# Side chains at the interface of a minibinder and an HD domain protein

The target was an HD domain-containing protein from Bacillota: MNLYEKALIIAKEAHKGQKQKDKVTDYIEHPIYVASLVKSEEEKAVALLHDVLEDTKITIQSLRESGIPEKVIAAVEVLTKRPQSRYFDYIELVKTNHLARVVKIADLKHNSDLSRITNPTEKDYERTEKYRRAMSFLKDTEHVSFHAYEGSLKKGR

The starting minibinder had 65 residues: SEEEERALELLRRVFGNPRVVAAAVLDTSEALERGEISGEEARRAVAKIAAYTRLYYELLRRLRQ

The two are predicted to dock like this:
Amino acid sequence: MNLYEKALIIAKEAHKGQKQKDKVTDYIEHPIYVASLVKSEEEKAVALLHDVLEDTKITIQSLRESGIPEKVIAAVEVLTKRPQSRYFDYIELVKTNHLARVVKIADLKHNSDLSRITNPTEKDYERTEKYRRAMSFLKDTEHVSFHAYEGSLKKGR
Amino acid sequence: SEEEERALELLRRVFGNPRVVAAAVLDTSEALERGEISGEEARRAVAKIAAYTRLYYELLRRLRQ
């Protein structure tokens, strides 16, 4: 069984019974769609698994015991946001891991598609703009400001 | 300070975990070998990983005394 098939089985079982915001669509359809937007087997595995540590009972150890490669597990760990973290602090960390970065860009492309939202509210537009800025930040390989946190530490303006 | 403590806890998840740091460096090397990123992009990515790792251990030293 290849890496994609292994990750898909794990993700399907982990998200069993979970629905998207419309309360009708199985949650697993989101990771599957994100996986279709990336190229390599490792990227697809990260995409399939990117929410399992956050939203399910799956553990790092169970992923390891299932034969998921350590670099896939590490990328999933990086992609797992803690509730207390500031959003752009989290995005900064994601940028430091190539697999996580690639998958998050695909995730944001899917989540920032306003045509998927029926009767979008002002909050939907604001969230989409935040996601578009995050995606632009992740795509910028030359001008990532390492000092964003240092500026904050120095009472940045 | 509170901001330094917040930064320490944020960086600990990734840069306080040698397994995650090693995976990030390996991923970058493999992406370079596959032609997905340039040599300059790879160098900048590894430099950032190193810089964040140094920042983590500097904050750890200062806040733990």
């Amino acid at each position: 069984m290849n890496l994609y098939e292994k990750a898909l089985i794990i993700a399907k079982e982990a998200h069993k019974g979970q629905k998207q915001k419309d309360k009708v669509t199985d949650y697993i359809e989101h990771p599957i769609y994100v996986a279709s937007l990336v190229k390599s087997e490792e990227e697809k595995a990260v995409a399939l698994l990117h929410d399992v540590l956050e939203d399910t009972k799956i553990t790092i150890q169970s992923l390891r015991e299932s034969g998921i490669p350590e670099k896939v597990i590490a990328a999933v760990e990086v992609l797992t946001k803690r509730p207390q973290s500031r959003y752009f602090d989290y995005i900064e960390l994601v940028k430091t891991n190539h697999l996580a970065r690639v998958v998050k860009i695909a995730d944001l492309k899917h989540n920032s598609d306003l045509s998927r939202i029926t009767n979008p509210t002002e909050k939907d537009y604001e969230r989409t703009e935040k996601y578009r800025r995050a995606m632009s930040f992740l795509k910028d390989t030359e001008h990532v400001s390492f000092h964003a946190y240092e500026g904050s530490l120095k009472k940045g303006r | 300070s509170e901001e330094e403590e917040r930064a320490l806890e944020l960086l600990r998840r990734v840069f306080g975990n040698p397994r995650v740091v090693a995976a990030a460096v390996l991923d970058t090397s493999e992406a370079l070998e596959r032609g997905e990123i340039s040599g300059e992009e790879a160098r900048r990515a590894v430099a950032k990983i190193a810089a964040y790792t140094r920042l983590y251990y500097e904050l750890l030293r200062r806040l733990r005394q």

The site on the target was mostly helical. Its hydrophobic Ala74, Val78, Leu93 and Leu99 lay among charged residues such as Glu70, Lys71, Glu77 and Asp89, with loops around Arg86 and Thr141. The binder met it with three helices.

All structures and binding effects here came from computation, not experiment. Each candidate carried mutations in the binder and was compared with the incumbent, the best design up to that point.

## p.Ala24Gln + p.Asp27Tyr

In the binder's second helix, Ala24 grazed target Thr96 and Asn97, while Asp27 rested against target Lys71 and Leu99. Predicted affinity decreased sharply, and the candidate could not be placed reliably. Tyrosine's bulk and lack of charge may have fitted poorly beside Lys71, though glutamine could equally have been responsible.

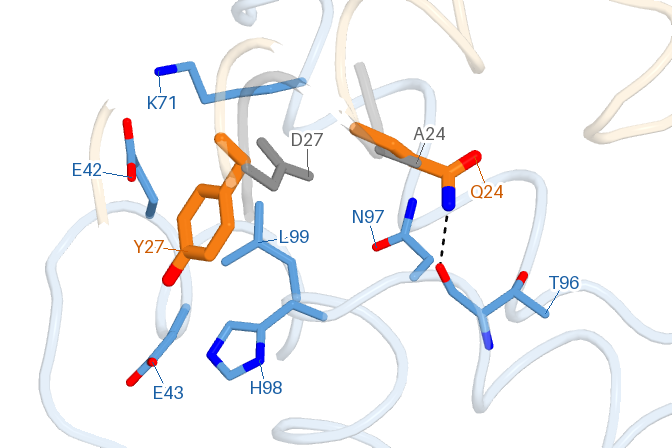
Binder p.Ala24Gln + p.Asp27Tyr near target Lys71, Asn97 and Leu99, with old side chains gray, new ones orange and target residues blue. Only one of the repeated predictions is pictured each time, with dashes for its possible hydrogen bonds; a bond that most other predictions lack is treated as absent in the text.

## p.Arg6Glu + p.Ala23Gly

Arg6, in the first helix, lay against target Arg86 despite their shared charge; Ala23, in the second, touched target Lys71. The pair was predicted to impair binding severely, leaving no trustworthy pose. Glutamate should complement Arg86, so suspicion fell on glycine, which removes a methyl group and destabilizes helices.

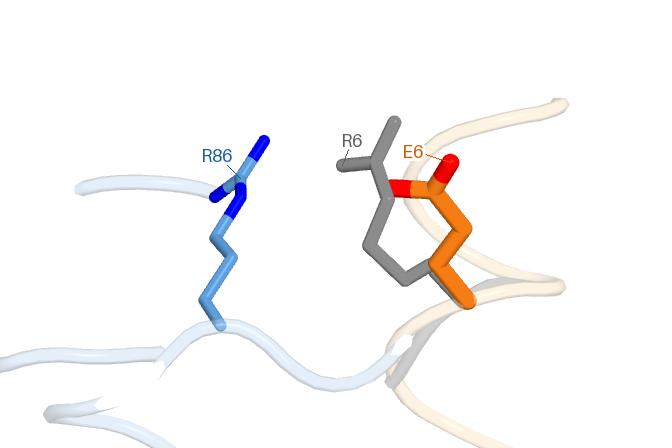
Binder p.Arg6Glu beside target Arg86, with the candidate laid onto the earlier pose.

## p.Arg19Gln + p.Ile49Val

Arg19, in the second helix, formed salt bridges with target Glu70 and Glu77. Ile49, in the third, only brushed target Thr96. By the model, this candidate was far less likely to bind, and its placement was uncertain. Neutral glutamine cannot form salt bridges, which offered the likeliest explanation.

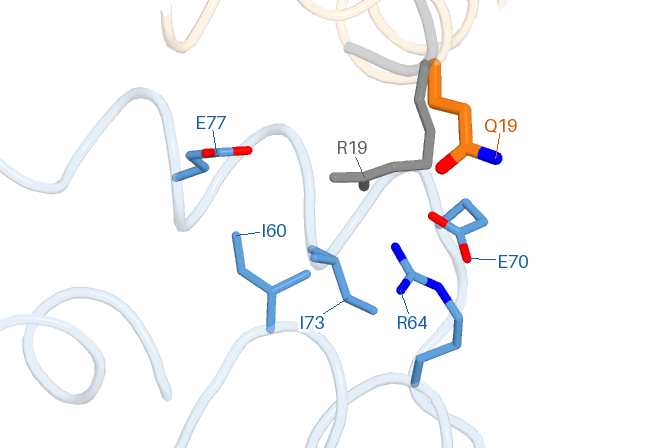
Binder p.Arg19Gln near target Arg64, Glu70 and Glu77.

## p.Leu8Tyr + p.Leu10Met

In the first helix, Leu8 had no lasting target contact, while Leu10 touched target Asp89, Leu93 and Tyr149. Predicted affinity increased, and this became the incumbent. Met10 kept Asp89 and Leu93 but lost Tyr149, and Tyr8 stayed off the target. Methionine's flexibility might have helped, but the contacts did not explain the gain.

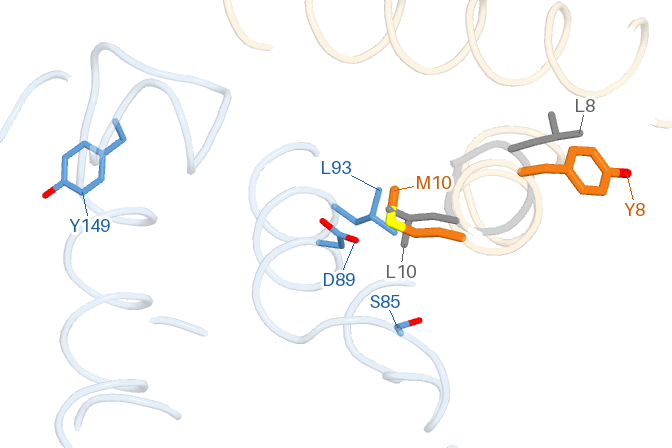
Binder p.Leu8Tyr + p.Leu10Met, with target Asp89, Leu93 and Tyr149.

## p.Met10His + p.Ala31Ser

Met10 sat against target Asp89 and Leu93, and Ala31, in the second helix, against target His98. The model gave a large drop in affinity and no dependable pose. Both replacements were more polar, so either could have spoiled a nonpolar contact.

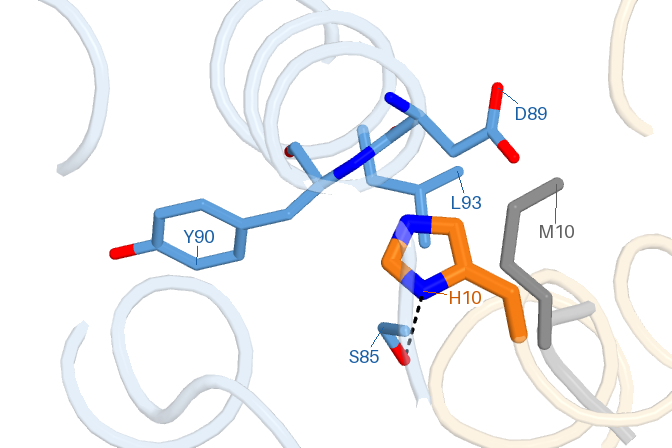
Binder p.Met10His near target Asp89 and Leu93.

## p.Glu9Tyr + p.Glu41Asp

Glu9, in the first helix, made no steady contact. Glu41, in the third, touched target Thr141 and formed a salt bridge with target Arg101. These mutations were predicted to impair binding. Tyr9 found no partner, and Asp41 kept Thr141 but lost the bridge, probably because aspartate is a carbon shorter.

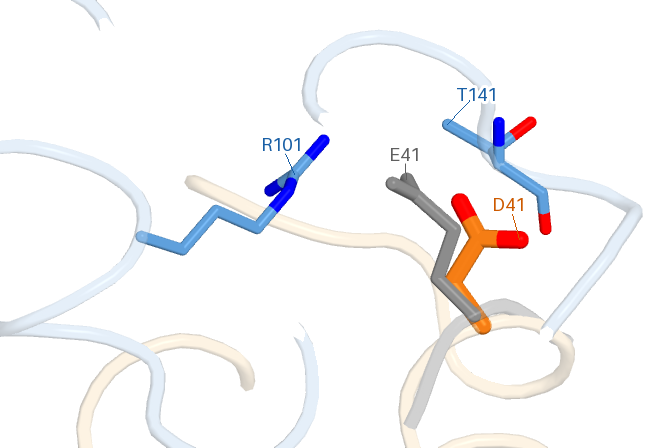
Binder p.Glu41Asp with target Arg101 and Thr141.

## p.Glu36Leu + p.Arg44Lys

Glu36, in a binder loop, hydrogen-bonded to target His98. Arg44, in the third helix, bonded to the backbone of target Thr141 and touched target Glu142. Predicted affinity fell. Lys44 moved its hydrogen bond to the Glu142 backbone, while Leu36 hardly reached His98. Leucine's side chain cannot hydrogen-bond, a plausible part of the cost.

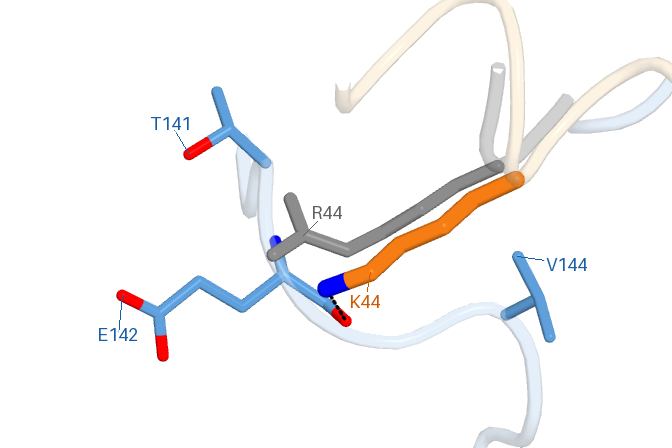
Binder p.Arg44Lys beside target Thr141, Glu142 and Val144.

## p.Val20Leu + p.Glu30Asp

In the second helix, Val20 touched target Ala74, and Glu30 formed a salt bridge with target Lys71 while lying near target Glu42. The model rated this candidate more likely to bind, making it the incumbent.

Leu20 reached target Glu77 as well as Ala74. Asp30 kept the bridge without the like-charge neighbor. Binder Arg6 and Arg34 also gained salt bridges, to target Asp89 and Glu42 respectively. Fuller packing and reduced repulsion may both have contributed.

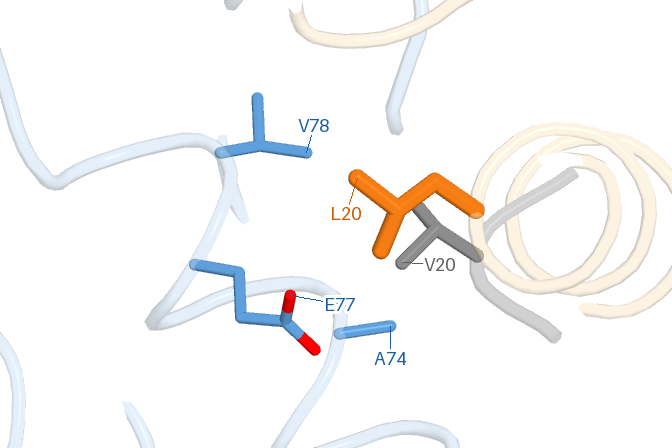
Binder p.Val20Leu with target Ala74, Glu77 and Val78.

## p.Leu20Lys + p.Leu55Met

Leu20 covered target Ala74 and Glu77, whereas Leu55, in the third helix, had no consistent contact. Binding was predicted to be much weaker, with no credible pose. Lysine might have paired with Glu77, but burying its charge against Ala74 was probably costly.

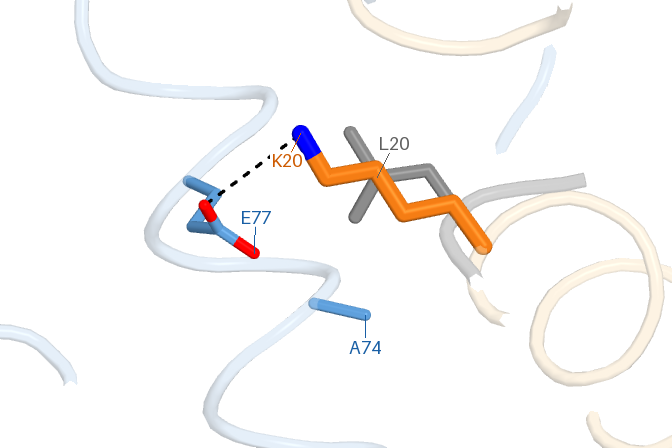
Binder p.Leu20Lys near target Ala74 and Glu77.

## p.Val14Glu + p.Arg44Leu

Val14, in the first helix, touched target Leu93, and Arg44 lay along target Glu142. Modelled affinity decreased steeply, and the pose was unresolved. Both mutations looked mismatched, one bringing charge to a hydrophobic patch, the other removing a hydrogen-bond donor beside a polar loop.

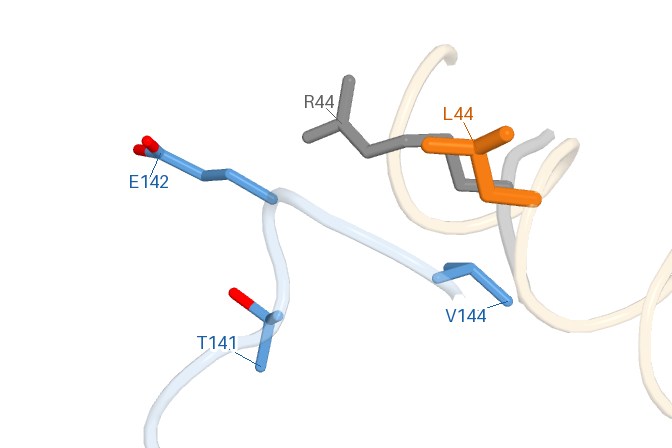
Binder p.Arg44Leu near target Thr141, Glu142 and Val144.

## p.Leu20Lys + p.Arg34Tyr

Leu20 lay over target Ala74 and Glu77, and Arg34, in the second helix, formed a salt bridge with target Glu42. The candidate was far less likely to bind, by the model, and had no reliable placement. Tyrosine could not keep that bridge, but a second heavy loss with Lys20 suggested that its position needed a nonpolar residue.

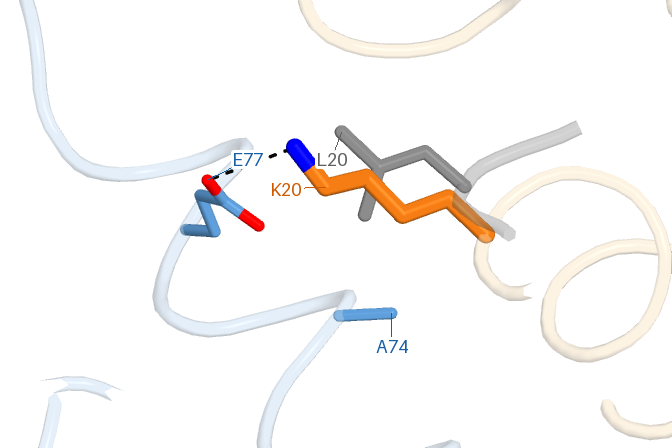
Binder p.Leu20Lys beside target Ala74 and Glu77.

## p.Arg44Glu + p.Leu55Phe

Arg44 contacted target Glu142, while Leu55 had no regular partner. Predicted affinity decreased. Phe55 reached target Phe146, but Glu44 only skimmed target Thr141 and Glu142, and binder Arg6 lost its salt bridge. Repulsion between the glutamates may have outweighed the new aromatic contact.

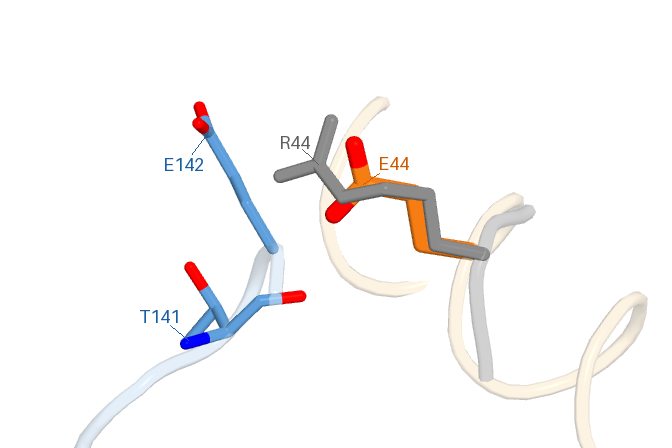
Binder p.Arg44Glu with target Thr141 and Glu142.

## p.Val14Leu + p.Arg62Val

Val14 rested on target Leu93; Arg62, late in the third helix, did not engage the target. The combination was predicted to impair binding. Leu14 added target Val78, and Val62 stayed clear, but binder Arg6 again lost its bridge to target Asp89. That loss, or valine's poor helix propensity, could have mattered.

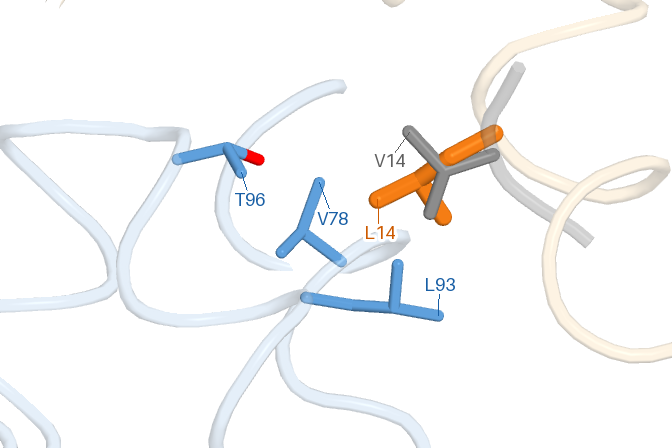
Binder p.Val14Leu near target Val78, Leu93 and Thr96.

## p.Met10Leu + p.Asp27Asn

Met10 now touched target Asp89, Glu92 and Leu93. Asp27 contacted target Leu99 and formed a salt bridge with target Lys71. Predicted affinity was essentially unchanged, and the incumbent stayed. Leu10 retained Asp89 and Leu93, while Asn27 traded the bridge for a hydrogen bond to target Asn97. Charge at binder position 27 therefore seemed dispensable.

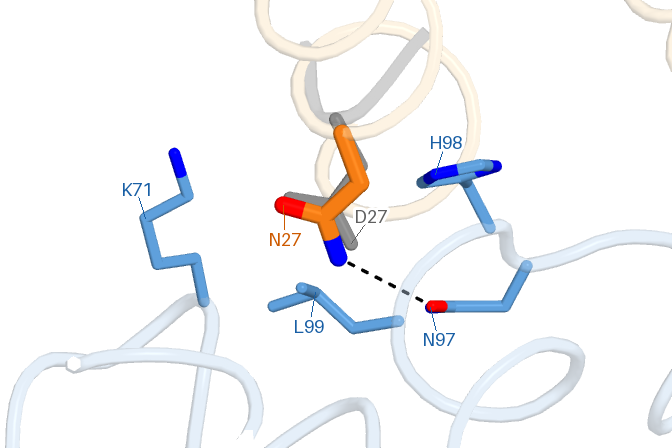
Binder p.Asp27Asn among target Lys71, Asn97, His98 and Leu99.

## p.Arg13Lys + p.Asp30Ala

Arg13, in the first helix, touched target Arg82 and hydrogen-bonded to target Ser85 and the Thr80 backbone. Asp30 paired with target Lys71. By the model, binding became less likely. Lys13 touched target Arg82 and Leu93 without those hydrogen bonds, and Ala30 gave up the salt bridge. Either loss could have explained the decline.

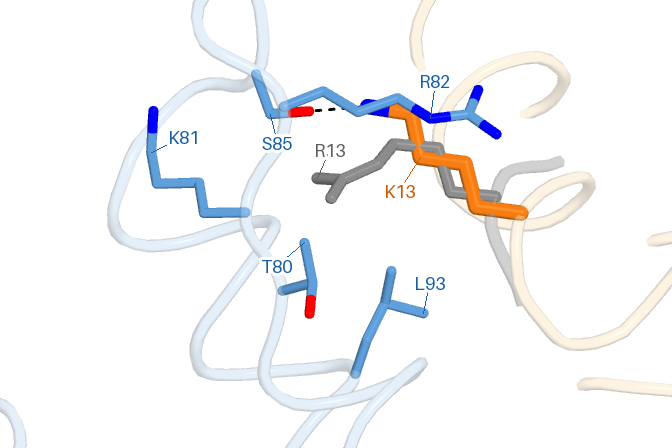
Binder p.Arg13Lys near target Thr80, Arg82, Ser85 and Leu93.

## p.Val14Ile + p.Ala24Met

Val14 touched target Leu93, and Ala24 made only glancing contact with target Thr96 and Asn97. Together, the mutations were predicted to improve binding, and the candidate became the incumbent.

The pose shifted. Ile14 met target Glu77 and Val78, while Met24 reached target Val78 and Asn97. Binder Glu3 gained a salt bridge to target Arg86, and binder Arg6 exchanged its Asp89 bridge for a hydrogen bond to the target Gln84 backbone. Enclosing Val78 from two helices probably helped. Leu14 had reached Val78 without a gain, pointing to Met24 or isoleucine's shape, though neither was isolated.

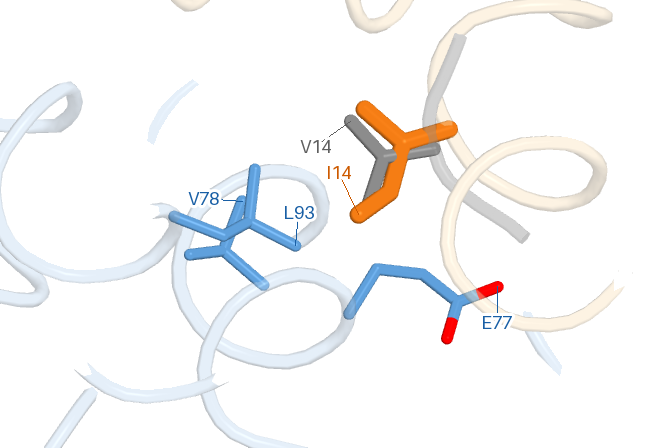
Binder p.Val14Ile with target Glu77, Val78 and Leu93, the old binder laid onto the new pose.

## What the target favored

The best design carried p.Leu8Tyr + p.Leu10Met + p.Val14Ile + p.Val20Leu + p.Ala24Met + p.Glu30Asp. It had a confidently modelled interface and was predicted to bind far better than the starting design.

Its sequence was: SEEEERAYEMLRRIFGNPRLVAAMVLDTSDALERGEISGEEARRAVAKIAAYTRLYYELLRRLRQ

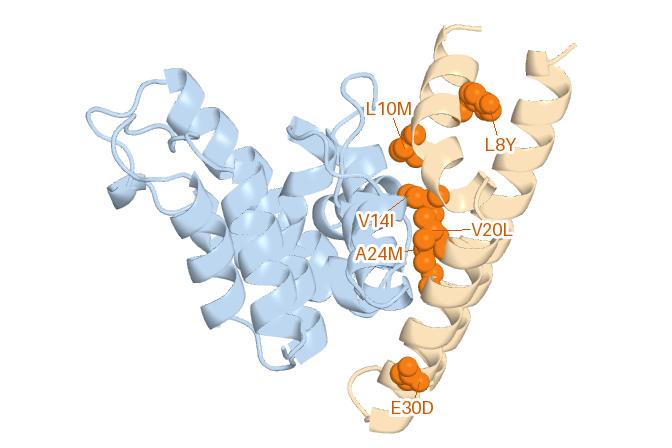
The final complex, target pale blue and binder pale orange, with side chains that differ from the start as orange spheres.

The predictions favored a hydrophobic center: binder Ile14, Phe15, Leu20 and Met24 over target Ala74, Val78 and Leu93, with methionine or leucine at binder position 10. Around it, they favored keeping binder Arg19 by target Glu70, Asp30 by target Lys71, Glu36 by target His98, and the long Glu41 by target Arg101. Arginine seemed best at binder positions 13 and 44, and aspartate or asparagine at 27.

Since mutations came in pairs, individual preferences remained inferences. The predictions argued against charge at binder positions 14 and 20, more polar residues at 10 and 31, glycine at 23, tyrosine at 27, and shortening or neutralizing the side chains that reached the target's polar rim at 19, 36, 41 and 44.